Side-chain changes in a minibinder against a MADF domain

A methionine on a target helix lay at the center of the site, touched by both binder helices, with leucines beside it and a largely acidic rim around it. The target was a MADF domain-containing protein from Ditrysia, and the binder was a 70-residue minibinder. All structures and outcomes here came from computed predictions, and none was measured.

Target sequence: MAKEREAWTKTIDLIRELSYLWDKKHKEYFNRDMRQEAFKMLLQLFNEETGKNTTLADFKKKLENMRTTYGRELKKVNASKQTGSGSNDIYVPSVWYYRLFEFLEGTTEPCRPGTDTLDEVR

Starting binder: NAKKKKMKKVKKASEKIKKYIEKKMKTLKKQLKKASKEVKKEIKVALRIRGKLYLIQKKLYIQKMKQISQ

Structure prediction before any mutation:
């Protein structure tokens, strides 16, 4: 689905630019009205670009699922850097949108496998 | 009064978003003047998308204010 993939790419790029949607340090991050208006705009653009009639709820859910998957993949990448120690062991995400979310890397909680998790086993 | 308070809140949020889009378009226009031929194509696409977003924002604002005023 090249057309839908392009529309998601545009959507994610616009989210990157609307930093109040993801940067907790932004003064408008907690502004419900601004966030809701932004997602409604992004939804209307997405539907116009794809010819689809996606609901706001489904649009937000798909975005949330993409962000969650990105977080899991980032976790695997970070874990492979610590356990593998060499470039040959670095995990490479296969999900097509992984690099689109790289702007989140500095703002998400880091994956810390092995150190804190071992302390909390049981 | 609840209606007027809601309208003021929507107007304030809409104005902030509009200015944010306008600022991004201004930045892109400045970059367009300095860009190489290859980069100009990408900047023009980015401007076109933000132009569409700007018009959508205006349309949604008008619709929301109409709903509240009823």
């Amino acid at each position: 689905m090249a057309k839908e993939r392009e529309a998601w790419t545009k959507t994610i790029d616009l989210i990157r630019e609307l930093s109040y949607l993801w940067d907790k340090k932004h003064k408008e991050y907690f502004n419900r009205d601004m966030r809701q208006e932004a997602f409604k705009m992004l939804l209307q653009l997405f539907n116009e670009e794809t010819g689809k009639n996606t609901t706001l709820a489904d649009f937000k859910k798909k975005l949330e699922n993409m962000r969650t998957t990105y977080g899991r993949e980032l976790k695997k990448v970070n874990a492979s850097k610590q356990t593998g120690s060499g470039s040959n062991d670095i995990y490479v995400p296969s999900v097509w949108y992984y690099r689109l979310f790289e702007f989140l890397e500095g703002t998400t909680e880091p994956c810390r496998p092995g150190t804190d998790t071992l302390d909390e086993v049981r | 009064n609840a209606k007027k308070k809601k309208m003021k809140k929507v107007k304030k949020a809409s104005e902030k978003i509009k200015k944010y889009i306008e600022k991004k378009m201004k930045t892109l226009k400045k970059q367009l003047k300095k860009a190489s031929k290859e980069v100009k194509k990408e900047i023009k696409v980015a401007l076109r998308i933000r132009g569409k977003l700007y018009l959508i924002q205006k349309k949604l604002y008008i619709q929301k204010m109409k709903q509240i005023s009823q």

The central methionine was target M41. Each variant was made from the working design, meaning the best binder so far, and compared with it.

The first change was K24V, in helix 1, where the lysine rested against target E17. Once it was introduced, the predicted binding became weaker. Valine still touched E17, but binder Y20 shifted from target E17 and L18 toward H26 and M34. Losing a positive charge beside the glutamate may have been the cost.

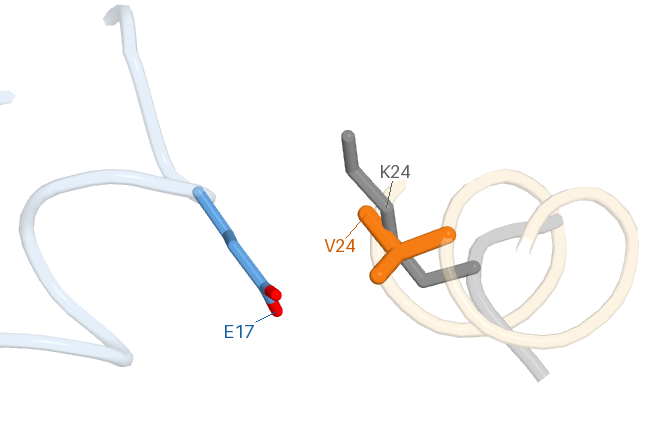
K24V beside target E17, with the old side chain gray, the new one orange and target residues blue. The close-ups each come from a single predicted structure, whose polar contacts are dashed; a bond that most other predictions lack is treated as absent in the text.

I17V and R50N came together. In helix 1, I17 lay against target M34, E37 and M41, while R50 in helix 2 formed salt bridges with target D13 and E17. The pair gave a loss in predicted affinity. Valine kept the same partners, but asparagine only grazed E17, and binder L53 lost target M41. The missing salt bridges seemed the likeliest cause.

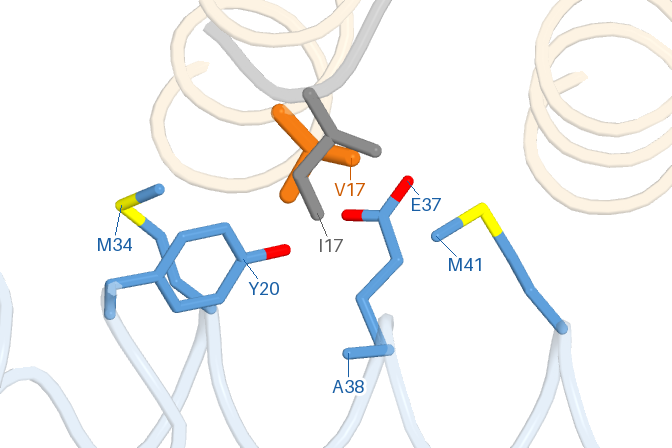
I17V among target Y20, M34, E37, A38 and M41.

R50N was then made alone, removing the same bridging arginine. It behaved in the model as a severely compromised binder. Asparagine hydrogen-bonded to target E17, but a short neutral amide apparently could not replace a cation spanning two carboxylates. The contacts did not explain why the loss had been smaller alongside I17V.

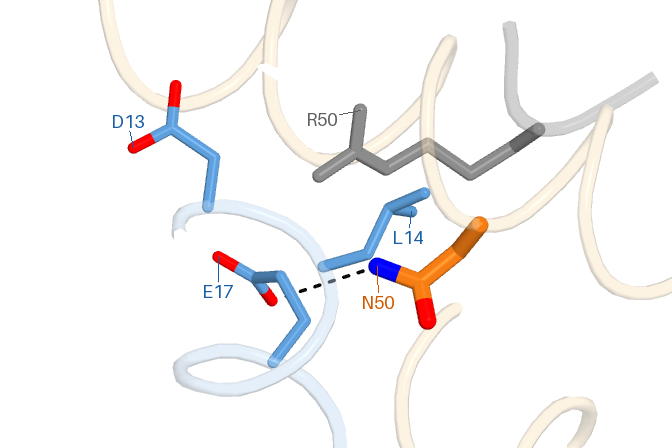
R50N with target D13, L14 and E17.

R50L replaced that arginine again, this time with I56Q, at a helix 2 position that sat against target M41, Q44 and L45. According to the model, the pair likely diminished binding greatly. No reliable bound arrangement emerged. Removing a charge from the acidic rim and putting an amide on the hydrophobic center could both have contributed.

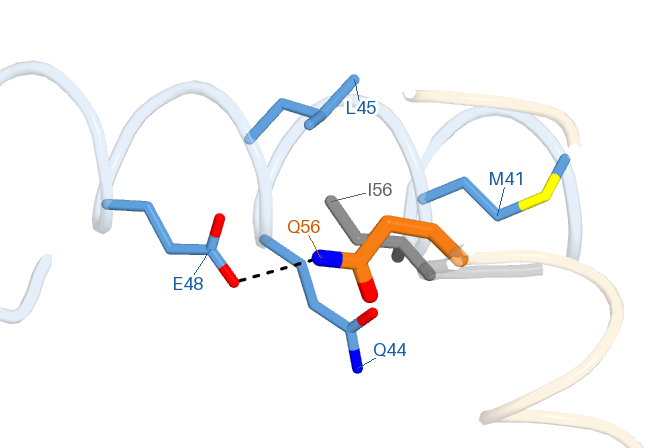
I56Q with target M41, Q44, L45 and E48.

A13I enlarged a helix 1 alanine that touched target D33. This variant was predicted to be a stronger binder of the target. Isoleucine kept D33 and reached target M34, while binder R50 gained contact with target L14. The larger side chain probably filled space beside M34, and A13I entered the working design.

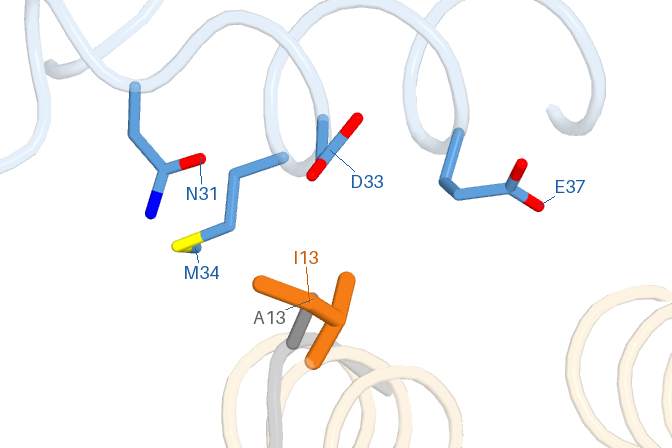
A13I with target N31, D33, M34 and E37.

K12E in helix 1 and V39R in helix 2 changed residues with no lasting target contact. The variant and the working design were predicted to bind about equally. Neither new side chain engaged the target, which probably explained the tolerance, and neither was kept.

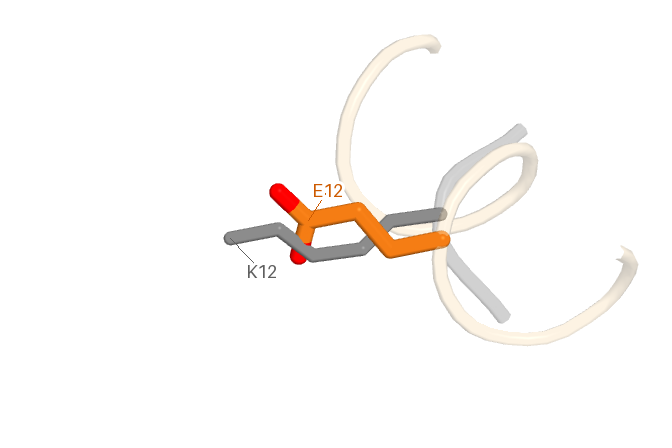
K12E, with no target residue near enough to be drawn.

I56M and K64R both lay in helix 2. I56 touched target M41, Q44, L45 and E48, and K64 formed a salt bridge with target E37 near the like charge of K40. With both introduced, the modelled binding became much weaker. The binder could not be placed with confidence. Since arginine preserved the charge, losing the branched shape of isoleucine was a plausible cause, though it was not isolated.

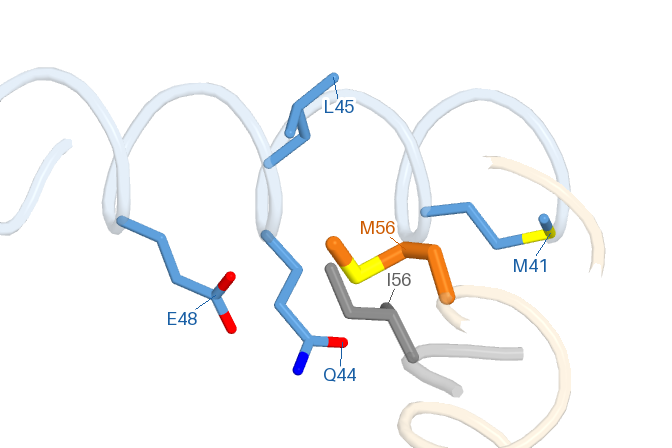
I56M with target M41, Q44, L45 and E48.

I17N and Q57G altered both helices near the center, where I17 touched target E37 and M41 and Q57 also leaned on M41. The result was a gain in predicted affinity. N17 hydrogen-bonded to target Y20 and met M34, while G57 hardly reached the target. Binder L53 gained target L42, and binder I21 drew away from M41. Removing the glutamine may have let helix 2 settle more comfortably. Both changes were carried forward.

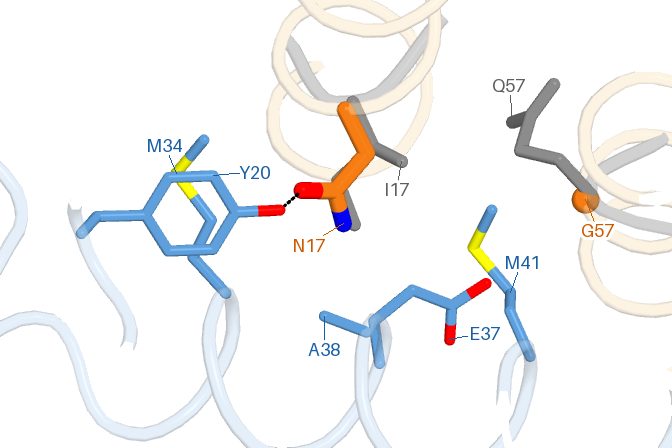
I17N and Q57G with target Y20, M34, E37, A38 and M41.

I21H and L60Y followed. I21 in helix 1 only brushed target L18 and M41, whereas L60 in helix 2 rested on target K40 and M41. The variant behaved as a badly compromised binder in the prediction. There was no dependable pose to inspect, so crowding by the tyrosine ring remained a guess.

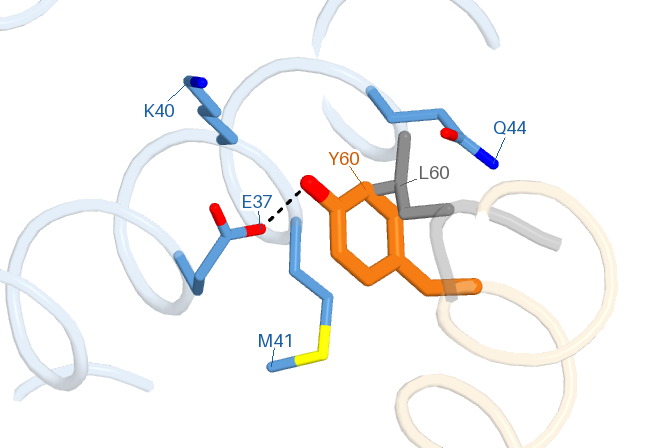
L60Y with target E37, K40, M41 and Q44.

N17I restored the original isoleucine in place of the asparagine that contacted target Y20 and M34. By the model's account, this likely had little effect on binding. Isoleucine returned to target E37 and M41, and binder I49 gained target L45 and E49. Because either residue served at position 17, the earlier gain probably owed more to Q57G. The working design kept N17.

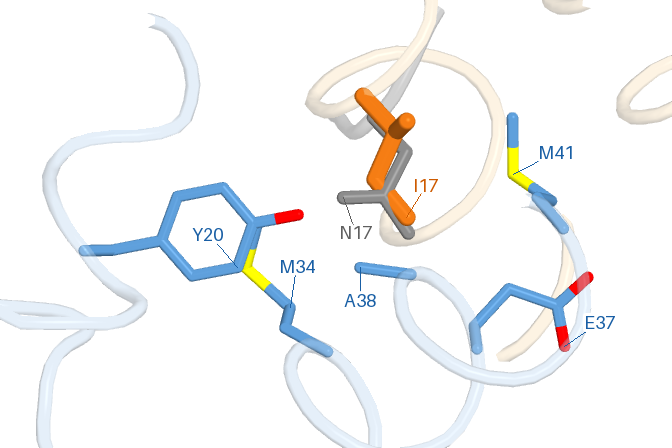
N17I with target Y20, M34, E37, A38 and M41.

K64Q neutralized the lysine lying near target E37 and K40. The variant was predicted to be about as effective a binder as the working design, and was not adopted. Glutamine hydrogen-bonded to E37. That bond and relief from repulsion by K40 may have offset the lost salt bridge.

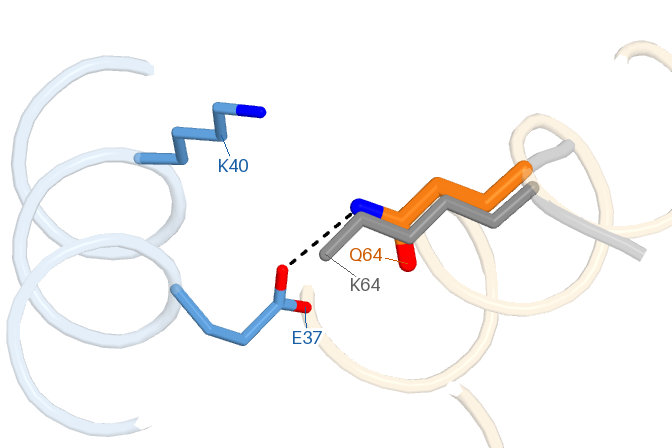
K64Q with target E37 and K40.

L60V and K64H shortened the leucine on target K40 and M41 and replaced the lysine paired with target E37. Against the working design, the variant was predicted to bind far more weakly. Valine retained both partners, histidine scarcely reached E37, and binder I49 picked up target L45. Since position 64 had tolerated glutamine, shallower packing by valine was a reasonable suspect, although histidine could not be cleared.

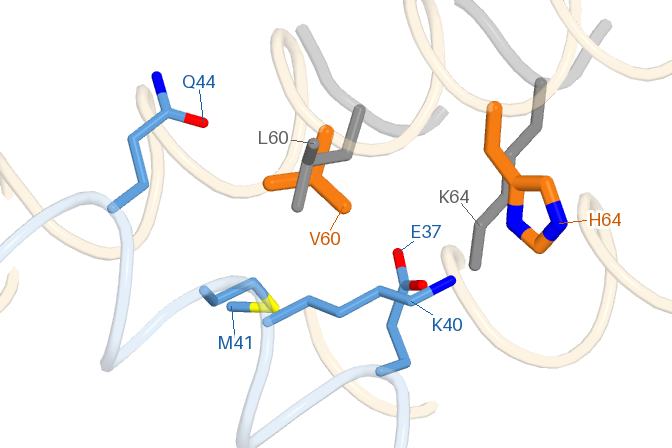
L60V and K64H with target E37, K40, M41 and Q44.

K52D was paired with L60Q. K52 in helix 2 lay across target L45 and formed a salt bridge with E49, while L60 covered target K40 and M41. Once both were in place, the predicted binding became much weaker. Aspartate set a negative charge beside E49. Glutamine still touched M41 and hydrogen-bonded to target Q44 and the K40 backbone. Repulsion, lost hydrophobic packing or both presumably outweighed those bonds.

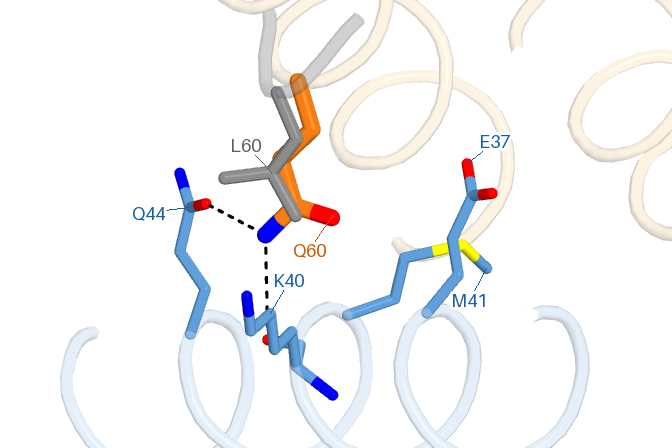
L60Q with target E37, K40, M41 and Q44.

I13R and I49T replaced the helix 1 isoleucine on target D33, M34 and E37 and a helix 2 isoleucine on target K10. Predicted affinity fell. Arginine kept its neighbors and added a salt bridge to E37, threonine moved to target L14, and binder K16 no longer lay against target E28. One or both positions seemed to prefer a hydrophobic side chain despite the charged surroundings.

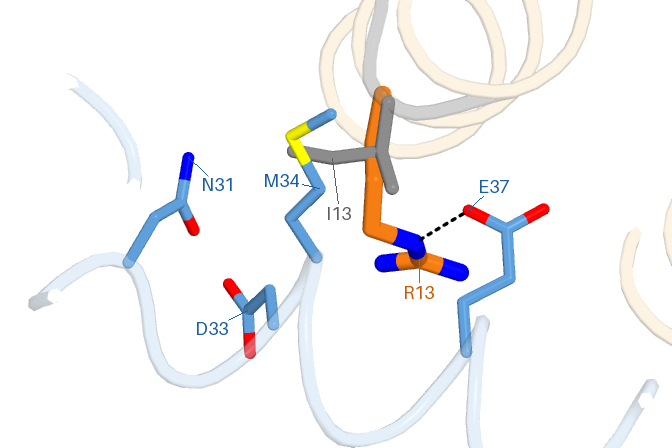
I13R with target N31, D33, M34 and E37.

Y20R came with K52Q. Binder Y20, in helix 1, nestled against target L18, Y20 and H26 and hydrogen-bonded to the histidine, while K52 held target L45 and E49. The variant behaved in the model as a greatly compromised binder. Arginine kept the hydrogen bond but lost the packing on H26, and glutamine reduced the E49 salt bridge to a hydrogen bond. Binder R48 now bridged to E49, but binder L53 lost target L42. The aromatic ring, the lysine charge or both probably mattered.

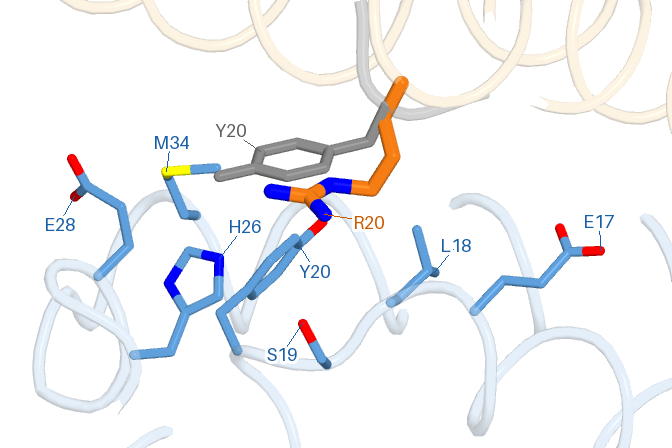
Y20R with target E17, L18, Y20, H26 and M34.

K9H and K34T were both in helix 1, where K9 formed a salt bridge with target D33 and K34 had no persistent target contact. The model indicated that the pair likely enhanced binding. Histidine hydrogen-bonded to D33, threonine stayed off the interface, and binder N17 gained target A38. Position 9 was the more plausible source, but the changes were not separated. Both were kept.

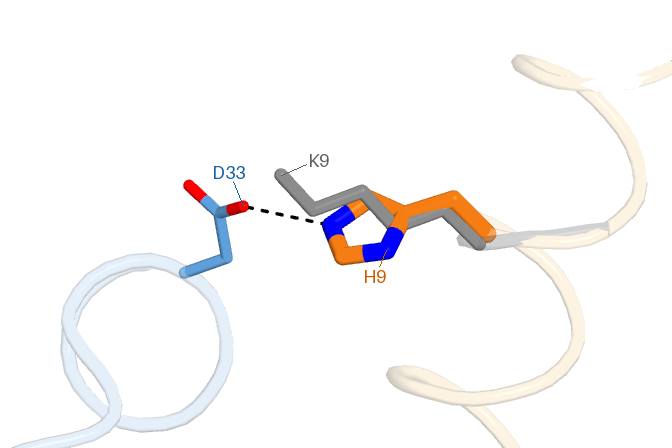
K9H with target D33.

That variant was the best design overall, carrying K9H, A13I, I17N, K34T and Q57G. It was predicted to bind far better than the starting design, with a confidently modelled interface.

Final binder: NAKKKKMKHVKKISEKNKKYIEKKMKTLKKQLKTASKEVKKEIKVALRIRGKLYLIGKKLYIQKMKQISQ

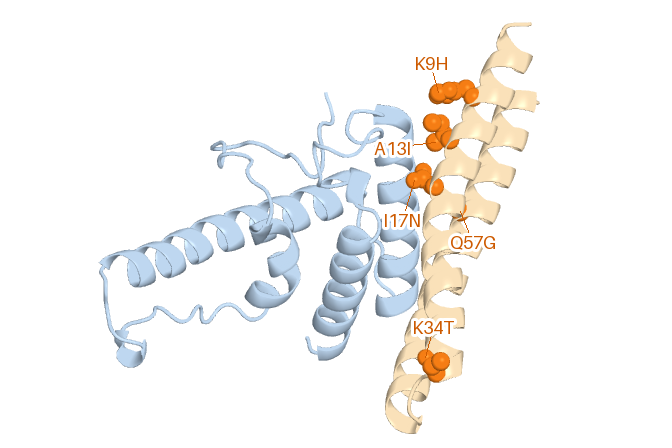
The final complex, with the target pale blue, the binder pale orange and side chains that differ from the start as orange spheres.

The predictions favored a hydrophobic center, with binder L53, I56 and L60 covering target M41 and its neighbors, and apparently preferred glycine to glutamine at position 57. On the acidic rim they favored positive binder residues: R50 most clearly, against target D13 and E17, then K24 beside E17 and probably K52 beside E49. Helix 1 did best with isoleucine at 13 reaching target M34 and, on evidence from paired changes only, tyrosine at 20 against target H26 and histidine at 9 by D33. Position 17 accepted asparagine or isoleucine, and position 64 lysine or glutamine. The predictions argued against removing the charge at 24 or 50. They also disfavored every variant that replaced K52, I56 or L60, even when new hydrogen bonds formed, although none of those three was changed alone.